User: The target is a bacterial DUF86 domain-containing protein: MKDDRVYGQYIAERIARIERYTAAGEHAFYEDEKTQDAVLRNLQTLAESTQRLSEEIKQQYAVIDWRSISGFRNVVVHDYLGIDPRQIWRIVADDLPILKQVIHRMRRDLGAS
The starting antibody Fv is: VH: EVQLVESGGGLIQPGGSLRLSCAASGFTFSTNLMSWVRQAPGKGLEWVSVIWDTGTINYADSVKGRFTISRDNSKNTLYLQMSSLRAEDTAVYYCARSDRLSPIYWGQGTMVTVSS VL: DIQMTQSPFTLSASVGDRVTITCRASQSKVSYLNWYQQKPGKAPKLLIYAFTILQSGVPSRFSGSESGTDFTLTISSLQPEDFATYYCQQFYGYTMTFGQGTKVEIK

Here is the predicted structure of the unmutated complex.
């Protein structure tokens, strides 16, 4: 319960960091391996933090596929030698905005009584 | 592309039973959340039931005990078994599926009319 | 269950008008919110998901916003194809509910 506030904030901070790293856009992202690695690392720690969320909060937000988010960590381990920046970009462009909105709402609910 | 085709609707007397089907194609059926949503003539949308990829099932209070949702992943088909039908169950029944984090694909609907 | 109250029920507008439709939740416990457009005889079409995110292929004149228990769909400049009925739809836990709908009619 109270740990959910901490991990929710951590997830939000990781999302904000990824947004800053990718602000130059898709084409710049494909040409910058250092940024690719930094985004990937932040996706890994984000995924780890979502595993720390309580089952109670995950049930309230069951519309989120929490297993899919946890899988970010496993995909990275298996594909490190052949990192495809297009796959990383799809997560950043398509999945992260959804998670951002839901995490924002969740954090407000956890802060409101 | 993604297609959801409902069938099995028709005219039935109160107390009767019907089974609706939704044939799905163009996506990985087994990993998707599937829902039934209905719309009475001239009225708004009403959620009926949901079945999760994990097998977890929920029903709206208005249909609990009378309707049963199920899925057959080998046939890419969603079902709604309706029994003890009432006049207020008259509606177009839509099949809907989640893409990522929301239900964003709807079938065309199948009409169920409960009348004596 | 969380009730979603839409207003207005019916709205008369002209092409070019700015249109605003509001859904109010009976409780703050709304974990996800969508907006749909429905034309007569057709299935609903997703416009906005995750409170504010525009679905692919939907014109940028559509936008969504949220504040507490109030959720708003805005059409910045109404077009002829936008005359339809609009629904909000929320999730909480394993259940969803819809607003009763707002019909946007030609003035």
């Amino acid at each position: 319960m109270k740990d959910d506030r901490v991990y929710g904030q951590y997830i939000a901070e990781r999302i904000a960091r990824i947004e800053r790293y990718t602000a130059a856009g898709e084409h710049a992202f494909y040409e910058d391996e250092k940024t690719q690695d930094a985004v990937l690392r932040n996706l890994q720690t984000l995924a780890e933090s979502t595993q720390r969320l309580s089952e109670e909060i995950k049930q309230q937000y069951a519309v989120i596929d929490w297993r899919s988010i946890s899988g970010f960590r496993n995909v990275v381990v298996h594909d490190y030698l052949g990192i495809d920046p297009r796959q990383i970009w799809r997560i950043v462009a398509d999945d992260l905005p959804i998670l951002k909105q839901v995490i924002h709402r969740m954090r407000r609910d956890l802060g409101a009584s | 592309e993604v297609q959801l085709v409902e069938s099995g609707g028709g005219l039935i007397q109160p107390g009767g039973s019907l089974r609706l089907s939704c044939a799905a194609s163009g996506f990985t059926f087994s990993t998707n959340l599937m829902s039934w949503v209905r719309q009475a003539p001239g009225k708004g949308l009403e959620w009926v039931s949901v079945i999760w990829d994990t097998g977890t099932i929920n029903y709206a209070d208005s249909v609990k005990g009378r309707f049963t949702i199920s899925r057959d992943n080998s046939k890419n088909t969603l079902y709604l078994q309706m029994s003890s039908l009432r006049a207020e169950d008259t509606a177009v029944y839509y099949c809907a599926r989640s893409d990522r984090l929301s239900p964003i694909y709807w079938g065309q609907g199948t009409m169920v009319t409960v009348s004596s | 269950d969380i009730q979603m109250t839409q207003s207005p029920f019916t709205l008369s507008a002209s092409v070019g008008d700015r249109v605003t439709i509001t859904c109010r939740a009976s409780q703050s416990k709304v974990s996800y919110l969508n907006w749909y457009q429905q034309k007569p005889g057709k299935a609903p079409k997703l416009l906005i998901y995750a409170f504010t995110i525009l679905q692919s292929g939907v014109p940028s004149r559509f936008s969504g916003s949220e504040s507490g228990t109030d959720f708003t769909l805005t059409i910045s400049s109404l077009q002829p194809e936008d005359f339809a009925t609009y629904y909000c739809q929320q999730f909480y836990g394993y259940t969803m509910t819809f607003g009763q709908g707002t019909k946007v009619e030609i003035k």
How does it sit?

Expert: Structures and outcomes here are computed, not measured in a lab. Numbering runs sequentially along each chain; binder residues carry VH or VL, and unprefixed residues are the target's.

VL Y32 lies against hydrophobic V63, I98 and V102, VL F51 against Q101 and R105. CDR-L3 and VH W52 meet the stretch from Q60 to A62. Salt bridges link VH R100 to D95, and VL E66 to R105 and R108.

User: Judge the candidate VL S28->G + VL F51->Y: does binding drop?

Expert: Yes, it is predicted to drop. In CDR-L1, glycine loses VL S28's backbone hydrogen bond to R105, while CDR-L2's tyrosine keeps the Q101 and R105 contacts. Either added flexibility or the new hydroxyl could be responsible. The start remains the working design.

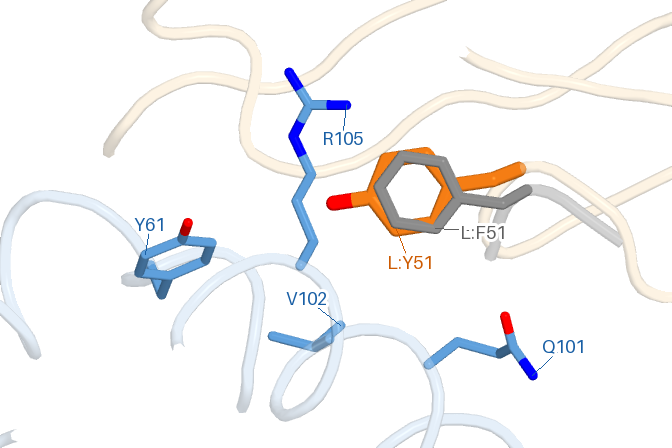
VL F51->Y near Q101, V102 and R105, with the old side chain gray, the new orange and target residues blue. Each close-up shows one of several predicted models, with close polar atoms joined by dashes; only those that persist from model to model count as bonds in the text.

User: With VL S31->M + VL A50->H, would binding get stronger?

Expert: No, predicted binding weakens sharply, with no reliable placement on the target. These small residues rest against Y61 and I98 respectively, so larger ones may not fit.

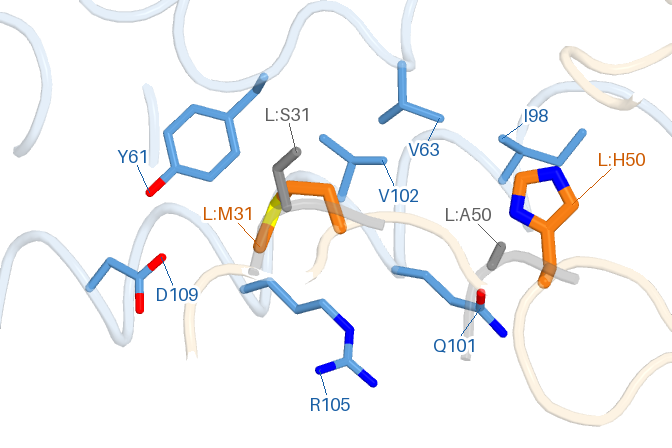
VL S31->M + VL A50->H near Y61, I98 and Q101.

User: If VH S102->A + VH I104->F were the only differences, would binding remain the same?

Expert: No, it is predicted to increase, making this the working design. Neither CDR-H3 position steadily touches the target, before or after. However, VH R100 gains contact with S68, VH L101 with D95 and VL Y32 with I64, suggesting a better-seated loop.

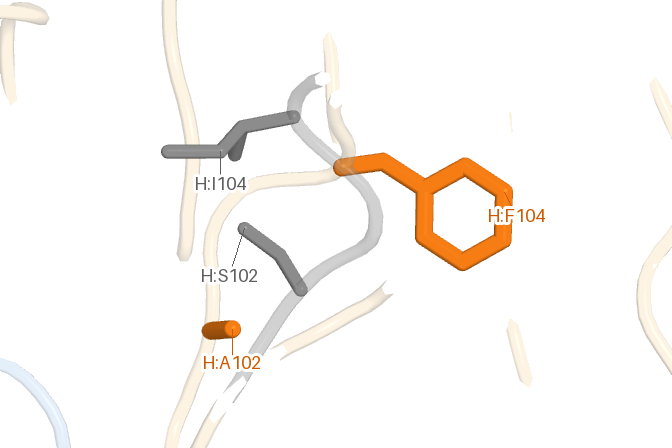
VH S102->A + VH I104->F, with no target residue close enough to draw.

User: Might VL S31->M + VL I53->W bind more poorly?

Expert: Yes, far poorer binding is expected, and the docking becomes uncertain. In the working design, VL S31 hydrogen-bonds to Q60's backbone, which methionine's side chain cannot do. Tryptophan may also crowd P97, I98 and Q101, where VL I53 fits.

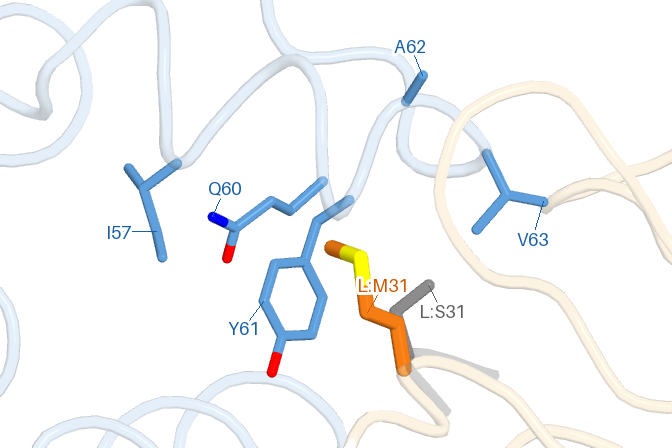
VL S31->M near Q60 and Y61, overlaid on the working design's pose.

User: How does VH W52->L + VL F91->W affect recognition?

Expert: Predicted recognition suffers. In CDR-H2, leucine loses the broad ring's contacts with A62 and V63, while VL W91 still meets V63. The lost packing is a plausible cause, though not tested alone.

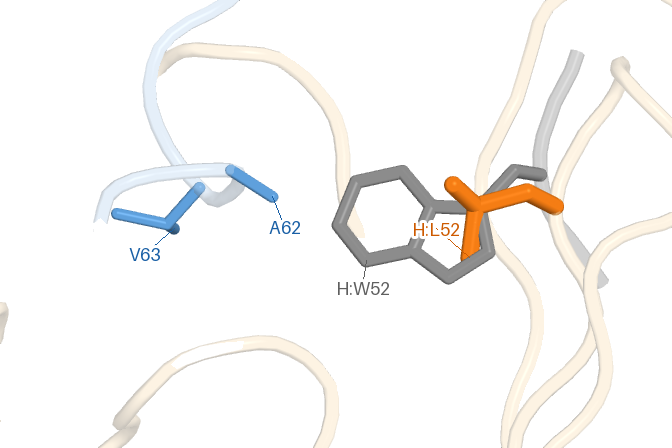
VH W52->L near A62 and V63.

User: True or false: VH L101->G + VL Y32->K would favor binding.

Expert: False; modelled binding is strongly disfavored, with no dependable pose. VH L101 covers I64, I69, D95 and I98; VL Y32 covers V63, I64, I98 and V102. Removing one side chain and charging the other probably leaves this greasy patch poorly matched.

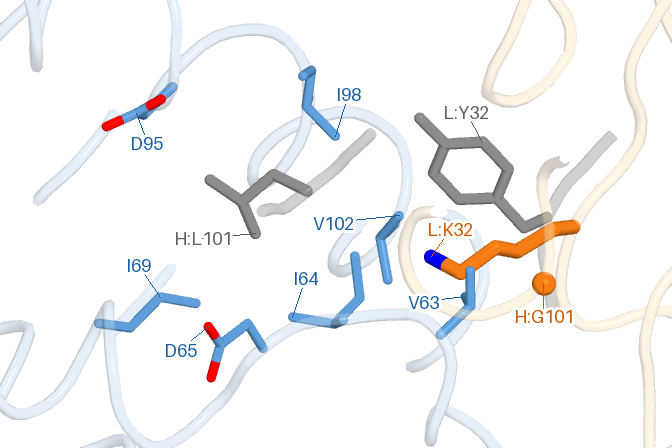
VH L101->G + VL Y32->K near V63, I64 and I98, overlaid on the working design's pose.

User: Judge VH D53->T + VH L101->V: does binding drop?

Expert: No, predicted binding holds about steady, so the working design stays. Threonine gives up a salt bridge with R67, and the shorter valine retains only I98. The contacts don't explain why these losses are tolerated.

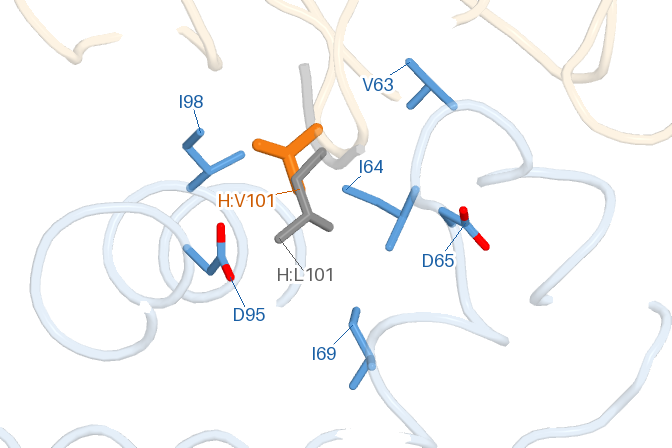
VH L101->V near I64, I69, D95 and I98.

User: Would VH R100->K + VL G93->R strengthen binding?

Expert: No, it is expected to weaken. Lysine loses VH R100's hydrogen bond to S68 and only grazes the target, perhaps because it lacks arginine's broad hydrogen-bonding tip. In CDR-L3, VL R93 keeps the backbone bond to Q60 and adds a salt bridge with E56, yet the pair still loses.

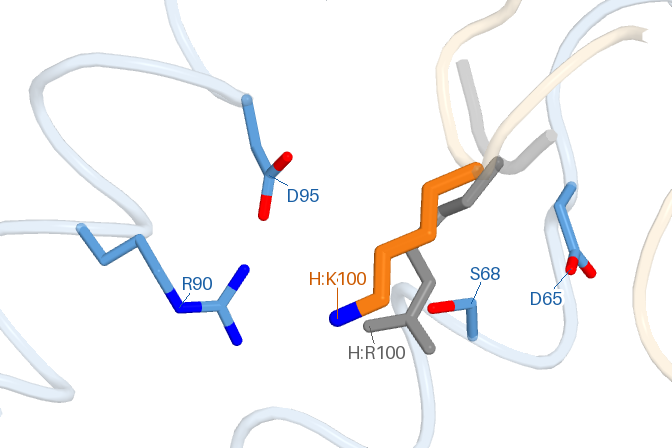
VH R100->K near D65, S68 and D95.

User: With only VH R100->K + VL A50->G + VL Y92->L, would binding remain the same?

Expert: No, the predicted decrease is large, and no trustworthy pose emerges. The original side chains touch S68, I98 and Q60 respectively. Trimming all three may remove too much support.

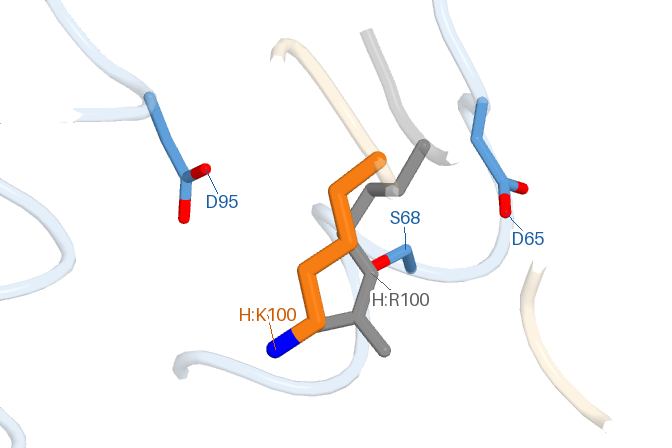
VH R100->K near D65, S68 and D95.

User: Might VL Y32->V + VL G93->E bind more poorly?

Expert: Yes, much poorer binding is expected. Valine keeps V63 but misses I64, I98 and V102, suggesting that hydrophobicity without reach is insufficient. VL E93 touches Q60 but loses the backbone bond, and VH D53's salt bridge with R67 disappears.

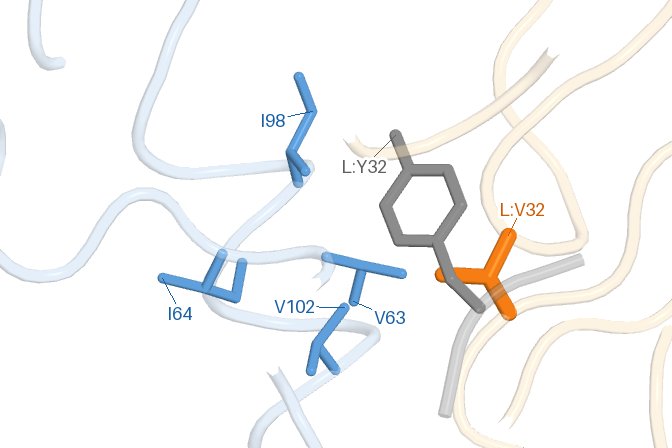
VL Y32->V near V63, I64, I98 and V102.

User: What does VL S31->D + VL Y92->L + VL Y94->H do to recognition?

Expert: Predicted recognition suffers badly, leaving the placement uncertain. Charged aspartate is a poor substitute for serine as a donor to Q60's backbone, and the tyrosines that cover Q59, Q60 and A62 become smaller. Any of these could contribute.

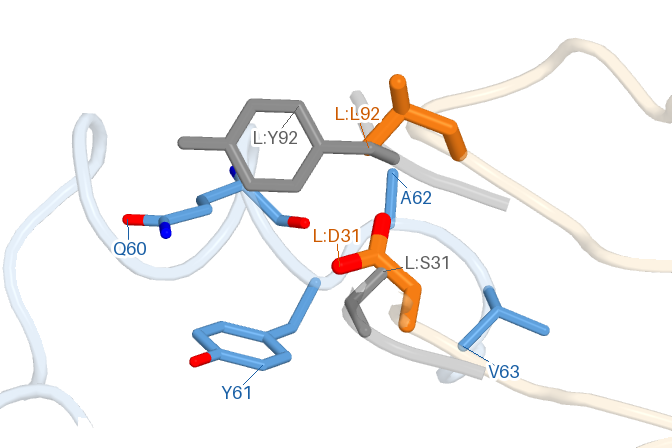
VL S31->D + VL Y92->L near Q60, Y61, A62 and V63.

User: True or false: VL Y32->T + VL A50->S would favor binding.

Expert: False; predicted binding falls steeply, without a convincing pose. Both original residues touch I98. Small polar replacements probably cover this hydrophobic surface poorly.

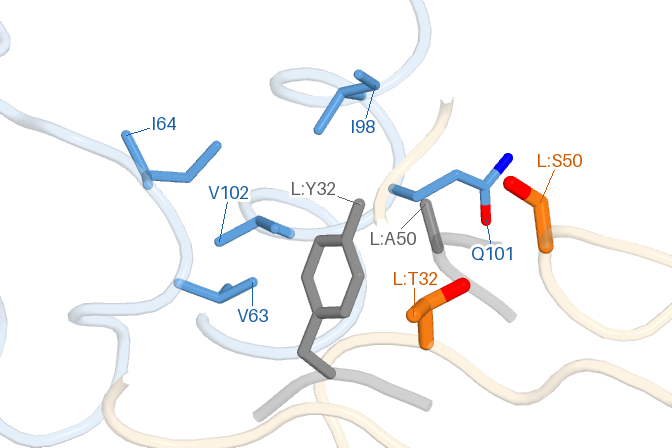
VL Y32->T + VL A50->S near V63, I98 and V102.

User: Judge VH S98->R + VL L33->F + VL F51->W: does binding drop?

Expert: No, predicted binding climbs, and this becomes the working design. Where CDR-H3's serine had no steady contact, VH R98 lies against V63 and hydrogen-bonds to its backbone. The larger VL W51 adds V102 to Q101 and R105, while VL F33 makes no steady contact. Both gains plausibly help, but neither is isolated.

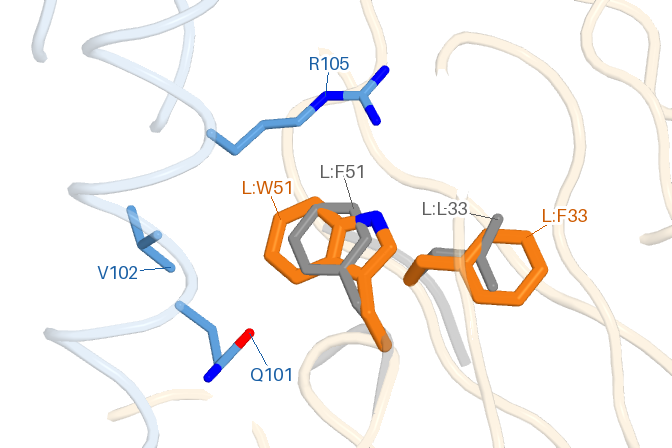
VL F51->W + VL L33->F near Q101, V102 and R105.

User: With VH A102->R + VL W51->F, would binding get stronger?

Expert: No, it is predicted to weaken. VH R102 forms salt bridges with D94 and D95, where alanine merely brushed I64. But VL F51 loses Q101, and VL Y32 loses I64. The lost packing may outweigh those exposed charge pairs.

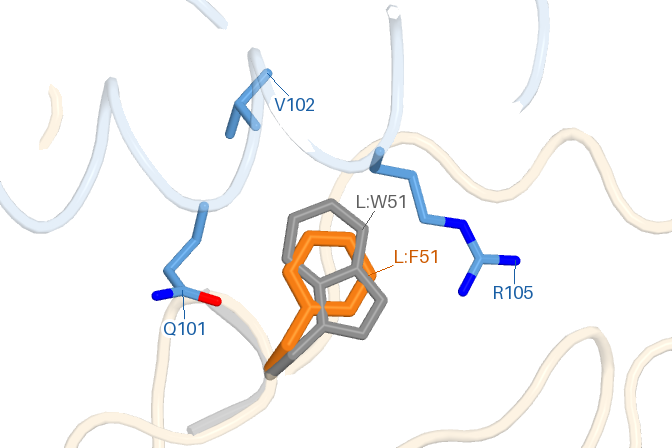
VL W51->F near Q101, V102 and R105.

User: If only VL S28->Q + VL W51->Y + VL G93->S differed, would binding remain the same?

Expert: No, a large decrease is predicted. The backbone bonds to R105 and Q60 survive, and VL S93 adds a hydrogen bond to Q59's backbone. However, VL Y51 misses V102 and VL Y32 again loses I64. This hints that tryptophan fits better, without fully explaining so large a drop.

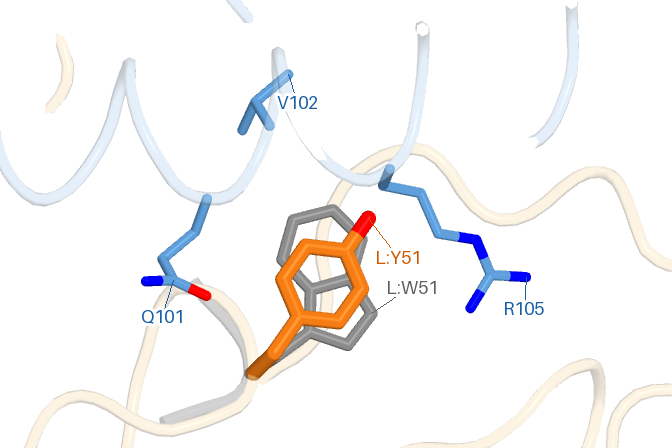
VL W51->Y near Q101, V102 and R105.

User: Might VH T54->D + VL K29->Q bind more poorly?

Expert: No, better binding is expected, making this the working design. CDR-L1's neutral glutamine reaches D109, where lysine had no steady contact, while VH D54 stays off the target. VH L33 and VH F104 gain V63, although VL V30 and VL G68 lose backbone bonds to R105. The benefit may come from overall reseating.

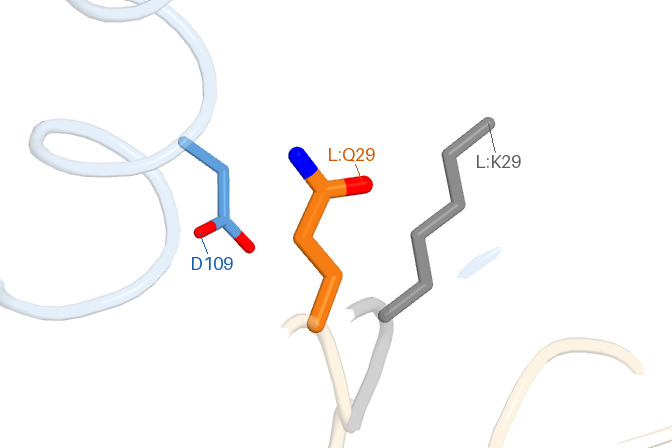
VL K29->Q near D109.

User: How does VH T31->G + VH R98->N + VL Y92->F affect recognition?

Expert: Predicted recognition suffers greatly. The shorter, neutral asparagine loses VH R98's bond to V63's backbone and its salt bridge with D65, probably the main cost. VH R100's bridge with D95 also goes. VH G31 loses only a faint touch on R67, and VL F92 still meets Q60.

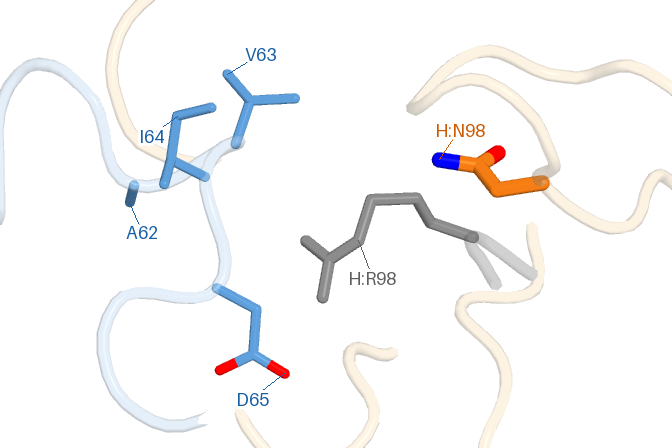
VH R98->N near V63 and D65.

User: Which design is best overall?

Expert: The one carrying VH T54->D + VH S98->R + VH S102->A + VH I104->F + VL K29->Q + VL L33->F + VL F51->W. It is predicted to bind far better than the start, with a confidently modelled interface.

Its sequence is: VH: EVQLVESGGGLIQPGGSLRLSCAASGFTFSTNLMSWVRQAPGKGLEWVSVIWDDGTINYADSVKGRFTISRDNSKNTLYLQMSSLRAEDTAVYYCARRDRLAPFYWGQGTMVTVSS VL: DIQMTQSPFTLSASVGDRVTITCRASQSQVSYFNWYQQKPGKAPKLLIYAWTILQSGVPSRFSGSESGTDFTLTISSLQPEDFATYYCQQFYGYTMTFGQGTKVEIK

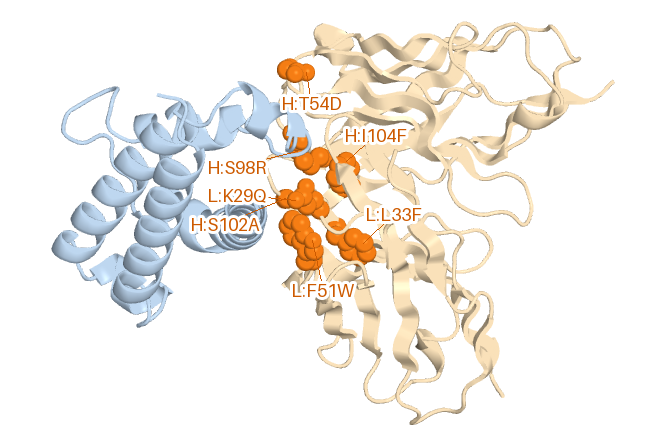
The whole final complex, target pale blue and binder pale orange, with side chains that differ from the start as orange spheres.

User: What does this target want from a binder?

Expert: The predictions favor broad coverage of V63, I64, I98 and V102, with aromatic VL Y32 and a hydrophobic residue at VH 101. They favor tryptophans at VL 51, against Q101, V102 and R105, and at VH 52, against A62 and V63.

Around that patch, they favor VH R98 for V63's backbone and D65, VH R100 for D95, and small VL S31 and VL G93 for hydrogen bonds to Q60. VL E66's pairing with R105 and R108 is present at both start and finish, but untested.

Because changes come in groups, individual preferences remain inferences. The predictions argue against shrinking the contacting aromatics, adding bulk at VL 31 or VL 50, putting polar replacements on the hydrophobic patch, and trading packing for extra salt bridges.